# Fitting an antibody to a lysine-rich helical surface

A surface crowded with lysine and arginine poses an awkward chemical problem. Its long, flexible side chains are comfortable in water, and a binder has to repay them for any water it displaces. The site in this study, on an HTH cro/C1-type domain-containing protein from Eubacteriales, mixed such residues with glutamates, neutral polar groups and methionine. All structures and binding outcomes here were computed rather than measured.

Target sequence: MNDKIFGEYLRSLRKSQNPPMTQEQLAKAIGRSKMTVSQFEKGKNAPPQGELLEKIISTLTLTTEQENRLRFLSSESRRTVPCDIEDYFFENPSICKAIRAAQASSANDAFWNELSGRLKKNNDQED

Starting antibody Fv: VH: DVQLKQSGPGLVQPSQSLSITCTVSGFSLTDYSDHWVRQSPGKGLEWLGVILSDGDTDYNAAFISRLTISKDNSKSQVFFKMNSLQANDTGIYYCGREEDDDFLAYWGQGTSVTVSS VL: DIQMTQTTSSLSASLGDRVTISCRASQDISGDLNWYQQKPDGTVKLLIYYTNKLQSGVPSRFSGSGSGTDYSLTISNLEQEDIATYFCQQPYDYPLTFGGGTKLEIK

Here is the predicted structure of the unmutated complex.
Amino acid sequence: MNDKIFGEYLRSLRKSQNPPMTQEQLAKAIGRSKMTVSQFEKGKNAPPQGELLEKIISTLTLTTEQENRLRFLSSESRRTVPCDIEDYFFENPSICKAIRAAQASSANDAFWNELSGRLKKNNDQED
Amino acid sequence: DVQLKQSGPGLVQPSQSLSITCTVSGFSLTDYSDHWVRQSPGKGLEWLGVILSDGDTDYNAAFISRLTISKDNSKSQVFFKMNSLQANDTGIYYCGREEDDDFLAYWGQGTSVTVSS
Amino acid sequence: DIQMTQTTSSLSASLGDRVTISCRASQDISGDLNWYQQKPDGTVKLLIYYTNKLQSGVPSRFSGSGSGTDYSLTISNLEQEDIATYFCQQPYDYPLTFGGGTKLEIK
């Protein structure tokens, strides 16, 4: 079920490219067969992860939000931490402490969106 | 305009070979796959095989021993050859361009093939 | 191989009618279901892809629905030009397979 959600989103992102990208074109760019891409998109195989997922992401022209959605859907289907933040997560043990505190206060998605917005402004010094 | 135009003989004798040429326009064979489907009174529509944009082929197992699909990208032509025809191979043979995801948005006009006994 | 079944081989209807053509797959195909129209002269065109997505240039009186193993094509306000044979097709797995077709005739 979650594999199909990832697959449908991947298909939509591939088709939204300019010009639209075929399954064959994506497969060629990532060094895999057309069948492999078809199986991801139809939810027949578990979503790509690790280096293969990042190669798919770098091949497509995506916004940061779209990239992170793909990573989340792959990680959710496999019940893992997204690989791009895995090292950061384990190198910073206080992240779990903050997440537990947010969970205890019933923080919702709006809270996390506001927090990420503040962090983004600090990083965008030229803006 | 995307077009697929088929040529080839309409009458074939038993045990002979069938050859059909699908000439395409409005797109490049290096960008799209070309499929072959036939229609017969006994079995309806049957998928025969595909040639991918890179030239790799995949065939229906029922036909793999006698079917060859090839192409010439520079001439915009796909070639269909099936050997050892029998009476039950009588039907209409179509080429079709895969749009994406194995559905055929554009079809040739069909080649009616009769295998006389 | 995935078998596609259209139990109704022919169907008679009057102009202006709403008709529904059924298609069943031998296994769950997850909404990967296409519909094709074959005119009497043998020309074939795609009508519907992904169960319910209308191909460009196809009149909106055509619609598709279904999930899992059971799918249907509906033609509302039947017109003379809709006289044809309608085929379902699964693109879920190779070999690609088609239903047996439903021939639509005007009474």

The prefixes H: and L: mark the binder's heavy and light chains, and residues without a prefix belong to the target. Numbering runs sequentially along each chain. Each variant was compared with the parent sequence, meaning the best design up to that point.

## The light-chain edge and CDR-H3

The first variant combined L:S30A and L:Y92R. L:Ser30 had grazed Lys4, while L:Tyr92 had rested against Lys44 and hydrogen-bonded to it through the backbone. The pair was predicted to make little difference to affinity, and the parent sequence stayed. L:Ala30 packed against Lys4, and L:Arg92 lay along Lys42 and bonded to its backbone. The arginine also brought positive charge near Lys4, which may have offset those contacts.

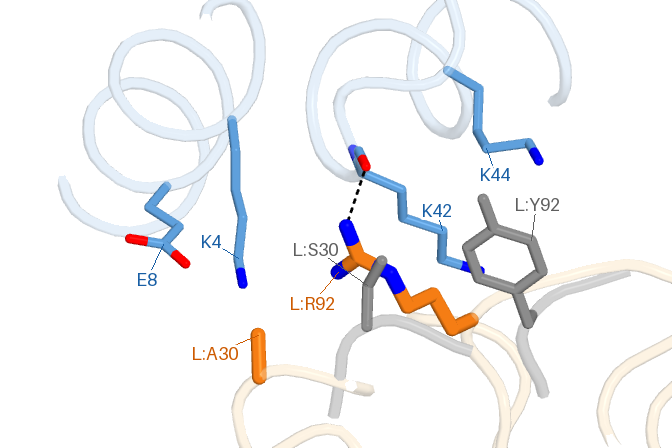
L:S30A and L:Y92R, with old side chains in gray, new ones in orange, and target Lys4, Glu8, Lys42 and Lys44 in blue. The close-ups each come from a single predicted structure, whose polar contacts are dashed; the text goes by what most predictions agree on, which may be fewer bonds.

H:D100Q neutralized a CDR-H3 aspartate that had formed salt bridges with Arg14 and Lys15, touched Thr22 and bonded to the Gln23 backbone. This variant lost predicted affinity and was dropped. It could not be placed reliably on the target, but the missing charge was a plausible cause, since glutamine cannot form salt bridges.

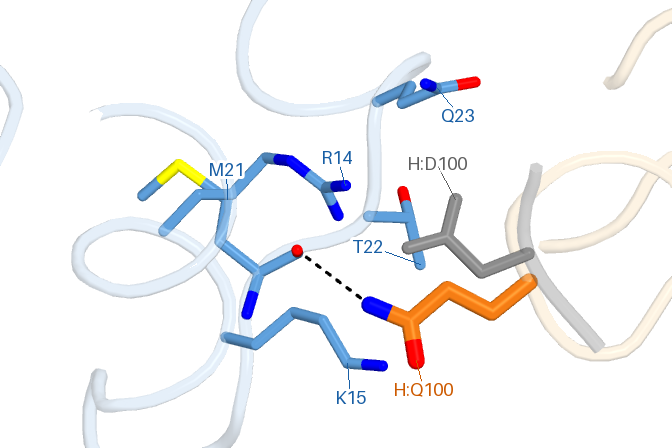
H:D100Q beside target Arg14, Lys15, Thr22 and Gln23.

H:D31Q came together with H:D101M. H:Asp31 had only brushed Glu24, whereas H:Asp101 had paired with Arg14 and Lys15 and bonded to Gln23, close to the like charge of Glu41. Modelled against the target, the variant showed about the same affinity and was not kept. H:Gln31 remained marginal, and H:Met101 packed against Arg11 and Gln23. That packing, with relief from Glu41 repulsion, may have balanced the lost salt bridges.

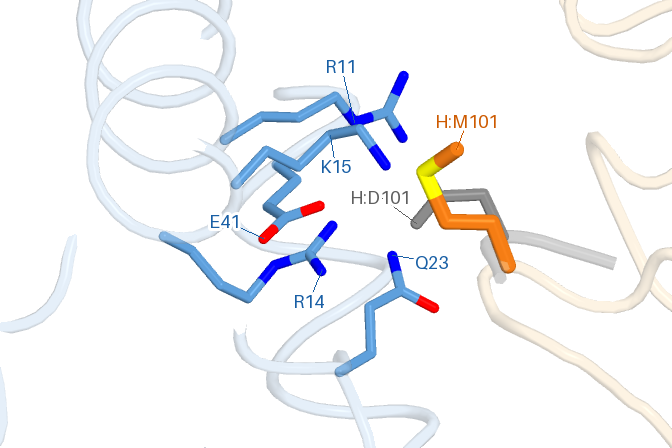
H:D101M among target Arg11, Arg14, Lys15, Gln23 and Glu41.

## Along the helix from Lys34 to Lys42

H:L52D put a carboxylate in CDR-H2, where leucine had made only glancing contact with Glu24 and Lys34. The prediction flagged an affinity gain, and this became the parent sequence. H:Asp52 nestled against Lys34 and Met35 and hydrogen-bonded to their backbone. Backbone NH groups at the start of a helix often lack partners, so a short acceptor probably suited the spot. Elsewhere, H:Asp31 gained a salt bridge with Lys28, H:Val50 met Met35, and H:Asp102 bonded to Ser38.

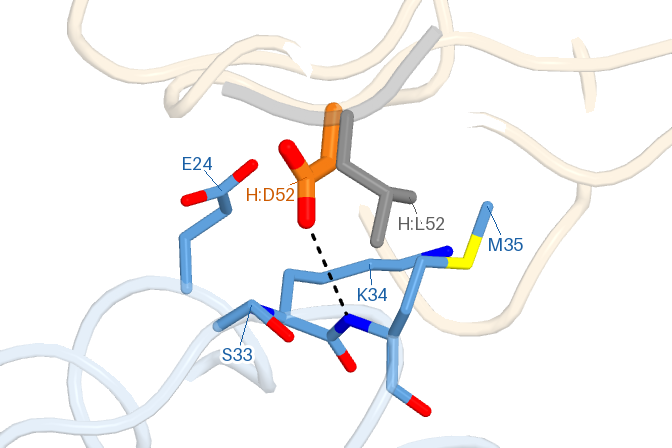
H:L52D near target Glu24, Ser33, Lys34 and Met35, with the old binder overlaid on the new pose.

L:P91V replaced a CDR-L3 proline whose backbone had bonded to Lys42. The variant roughly kept its predicted affinity and was not adopted. L:Val91 made the same bond, which apparently did not need proline. A backbone bond from H:Ser33 to Glu24 appeared, while the bond from H:Asp102 to Ser38 disappeared.

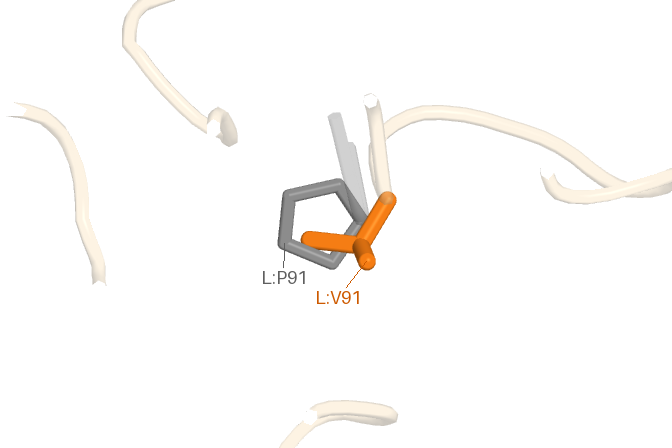
A close view of L:P91V.

The next variant carried H:D52T and H:D102V. H:Asp52 had held the backbone of Lys34 and Met35, and H:Asp102 had formed salt bridges with Lys34 and Lys42 while bonding to Ser38. The computed result was a large loss in affinity, so both aspartates stayed. No dependable pose emerged. Removing acids from around these lysines was probably costly, although neither replacement could be blamed individually.

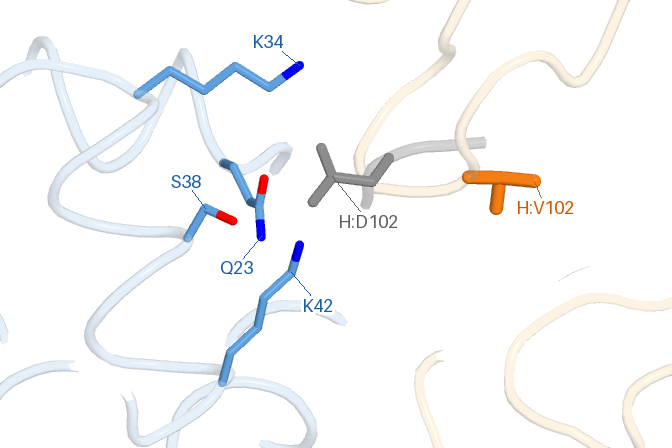
H:D102V with target Gln23, Lys34, Ser38 and Lys42.

## The Glu24 and Lys44 flanks

H:D54N and L:D93S neutralized acids in CDR-H2 and CDR-L3. H:Asp54 had skimmed Arg32 and Ser33, and L:Asp93 had formed a salt bridge with Lys44. The pair registered a predicted affinity gain, and both were carried forward. H:Asn54 scarcely reached Lys28, and L:Ser93 only brushed Lys42 and Lys44, so the local contacts did not explain the gain. Backbone bonds did appear elsewhere, from H:Ser33 to Glu24 and from H:Asp101 to Gln23.

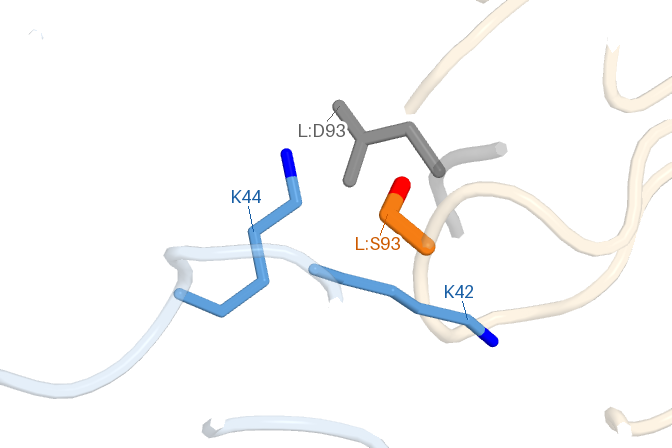
L:D93S next to target Lys42 and Lys44.

H:S33D, L:D32E and L:Y92F were tried together. H:Ser33 had bonded to Glu24 through its side chain and backbone, L:Asp32 had paired with Arg11, and L:Tyr92 had bonded to Lys4 while leaning on Lys44. The variant lost a great deal of predicted affinity and was discarded. Its placement was uncertain. A carboxylate facing Glu24 offered a likely source of repulsion, but that replacement was never tested alone.

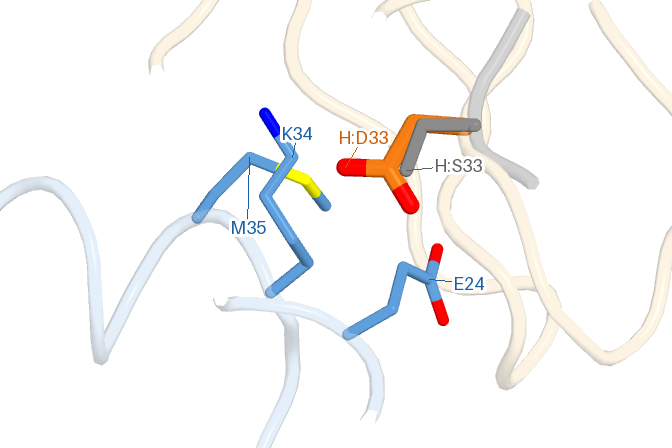
H:S33D near target Glu24, Lys34 and Met35, with the variant overlaid on the earlier design's pose.

H:D31G and L:Y94N shortened side chains on both chains. H:Asp31 had paired with Lys28, while L:Tyr94 had bonded to Lys34 and packed against Met35. Computed affinity fell steeply, and the parent sequence stood. H:Gly31 made a backbone bond to Lys34, and L:Asn94 bonded to Lys4 and Lys42. Meanwhile H:Ser33 released Glu24 and H:Val50 left Met35, suggesting that the pair had disturbed how the whole binder sat.

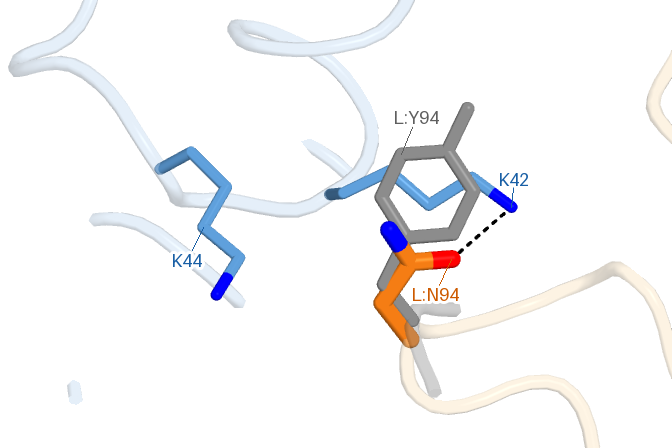
L:Y94N with target Lys42 and Lys44, the old binder superimposed on the new pose.

H:S53N enlarged a CDR-H2 serine that had sat against Glu24, bonding through both hydroxyl and backbone. The prediction pointed to an affinity loss, and the serine was retained. H:Asn53 still touched Glu24 but gave up the hydrogen bonds with no new ones in return, a likely reason for the decline. Glu24 also lay near H:Glu98 and H:Asp100 instead of H:Asp52, and L:Ser30 lost a bond to Lys4.

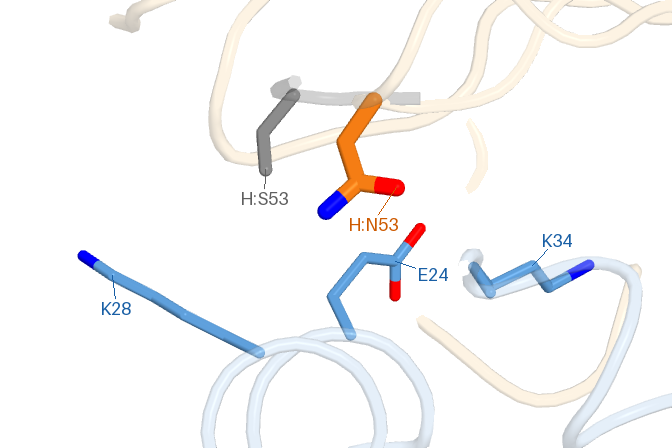
H:S53N beside target Glu24, Lys28 and Lys34.

## CDR-L3 and the heavy-chain loops

L:D32N, L:P91V and L:Y92F altered the light chain alone. L:Asp32 had paired with Arg11, the L:Pro91 backbone had bonded to Lys42, and L:Tyr92 had bonded to Lys4 and touched Lys44. This variant gained predicted affinity and became the parent sequence. L:Asn32 just grazed Lys42, L:Val91 kept the backbone bond, and L:Phe92 packed against Lys42 and Lys44. A nonpolar ring may have suited the lysines' hydrocarbon stems, but the credit belonged to the set, especially as L:Y92F had also appeared in a much poorer variant.

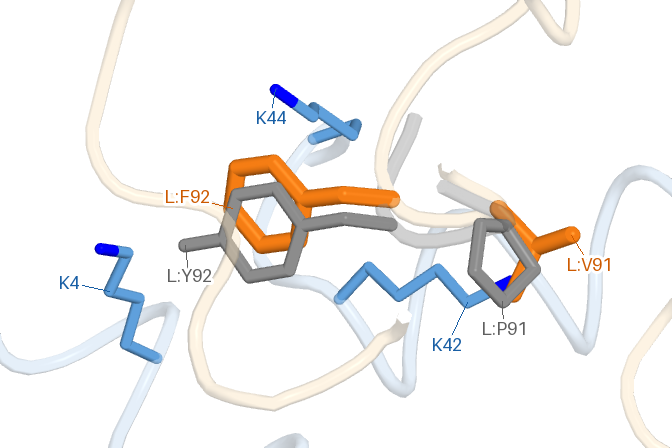
L:Y92F and L:P91V with target Lys4, Lys42 and Lys44.

Another variant joined H:D100Q, H:D102E and L:S93N. H:Asp100 had engaged Arg14, Lys15, Thr22 and Gln23, H:Asp102 had held Lys34, Ser38 and Lys42, and L:Ser93 had hardly met Lys44. Modelled affinity dropped sharply, and none was kept. The binder took a different pose, with H:Gln100 lacking a lasting partner, H:Glu102 paired with Arg11 and Lys15, and L:Asn93 brushing Arg11. The new salt bridges apparently could not make up for the original network.

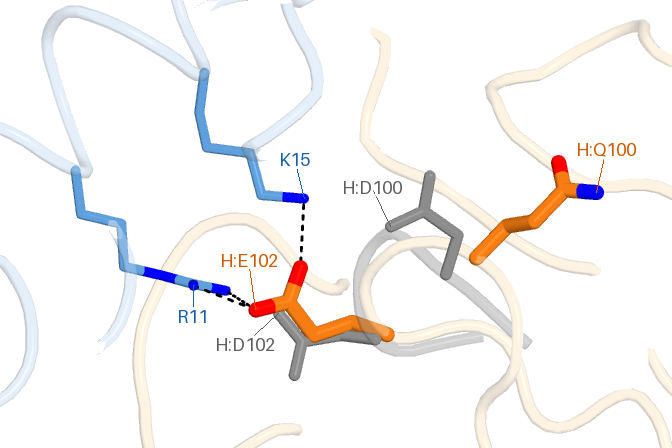
H:D102E and H:D100Q with target Arg11 and Lys15, the old binder overlaid on the new pose.

L:Y94R replaced the tyrosine that had bonded to Lys34 and lain against Met35 and Gln39. It was flagged for a large predicted affinity loss, and the tyrosine stayed. L:Arg94 found no stable contact and the pose shifted, separating H:Asp31 from Lys28 and H:Val50 from Met35, and breaking the bond from H:Asp52 to the Lys34 backbone. Together with the earlier asparagine variant, this suggested that the tyrosine helped seat the binder.

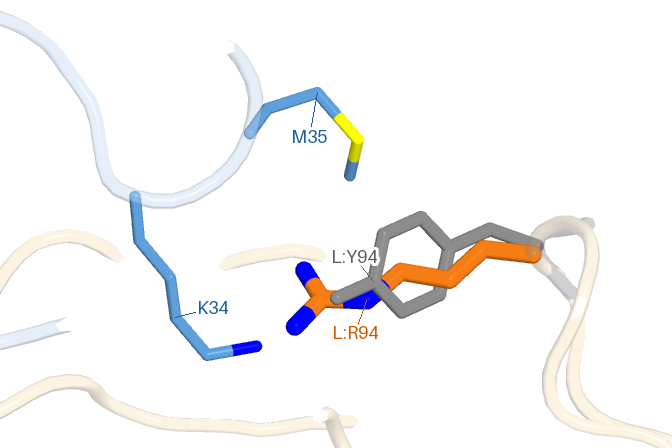
L:Y94R near target Lys34 and Met35, with the old binder superimposed on the new pose.

H:S53Y was paired with H:F103I. H:Ser53 had touched and bonded to Glu24, whereas H:Phe103 had made no persistent target contact. The computed outcome was a gain in affinity, and both were kept. H:Tyr53 preserved the backbone bond to Glu24, packed along Glu24, Ala27 and Lys28, and bonded to the backbone of Ala27 and Arg32. Unlike asparagine, it seemed to repay the loss of serine's hydroxyl, though H:Ile103, still without a steady contact, may have contributed indirectly. Elsewhere, L:Asn32 bonded to Arg11, and H:Glu98 approached the like charge of Glu24.

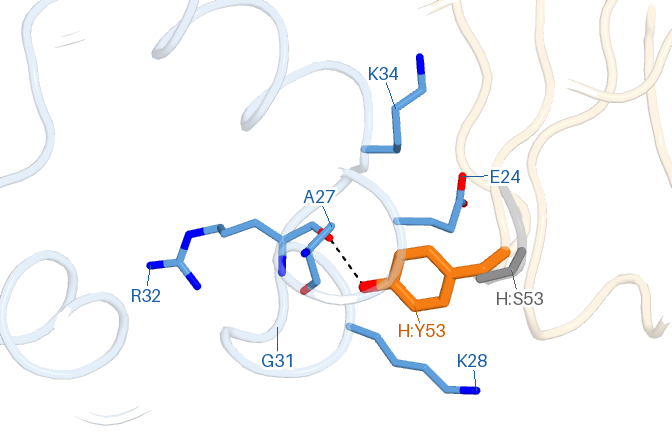
H:S53Y among target Glu24, Ala27, Lys28 and Arg32.

## The whole interface

That variant was the best overall, with a confidently modelled interface and far better predicted binding than the start. It carried H:L52D, H:S53Y, H:D54N, H:F103I, L:D32N, L:P91V, L:Y92F and L:D93S.

Final sequence: VH: DVQLKQSGPGLVQPSQSLSITCTVSGFSLTDYSDHWVRQSPGKGLEWLGVIDYNGDTDYNAAFISRLTISKDNSKSQVFFKMNSLQANDTGIYYCGREEDDDILAYWGQGTSVTVSS VL: DIQMTQTTSSLSASLGDRVTISCRASQDISGNLNWYQQKPDGTVKLLIYYTNKLQSGVPSRFSGSGSGTDYSLTISNLEQEDIATYFCQQVFSYPLTFGGGTKLEIK

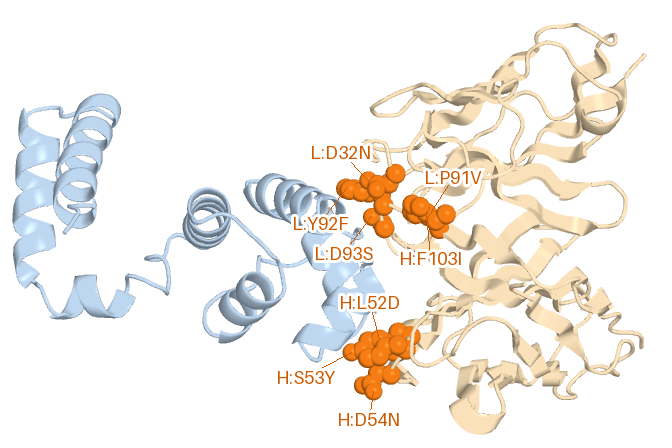
The final complex, with the target in pale blue, the binder in pale orange, and side chains that differ from the start as orange spheres.

The predictions favored carboxylates in specific places: H:Asp100 at Arg14 and Lys15, H:Asp102 between Lys34 and Lys42, and H:Asp52 at the backbone of Lys34 and Met35. H:Asp31, H:Glu98 and H:Asp101 added salt bridges, although methionine was tolerated at H:101 in one combination. Neutral residues served at H:54, L:32 and L:93, so the basic surface did not appear to need acids everywhere.

Around those charges, the predictions favored tyrosine at L:94 against Met35, tyrosine at H:53 along Glu24, Ala27 and Lys28, and a small hydrogen-bond donor at H:33. Phenylalanine fitted at L:92, a seemingly more permissive position. The clearest things to avoid were glutamine at H:100, asparagine at H:53 and arginine at L:94. Combined variants also argued against an acid at H:33, against shortening H:31 and L:94 together, and against stripping the carboxylates from H:52 and H:102.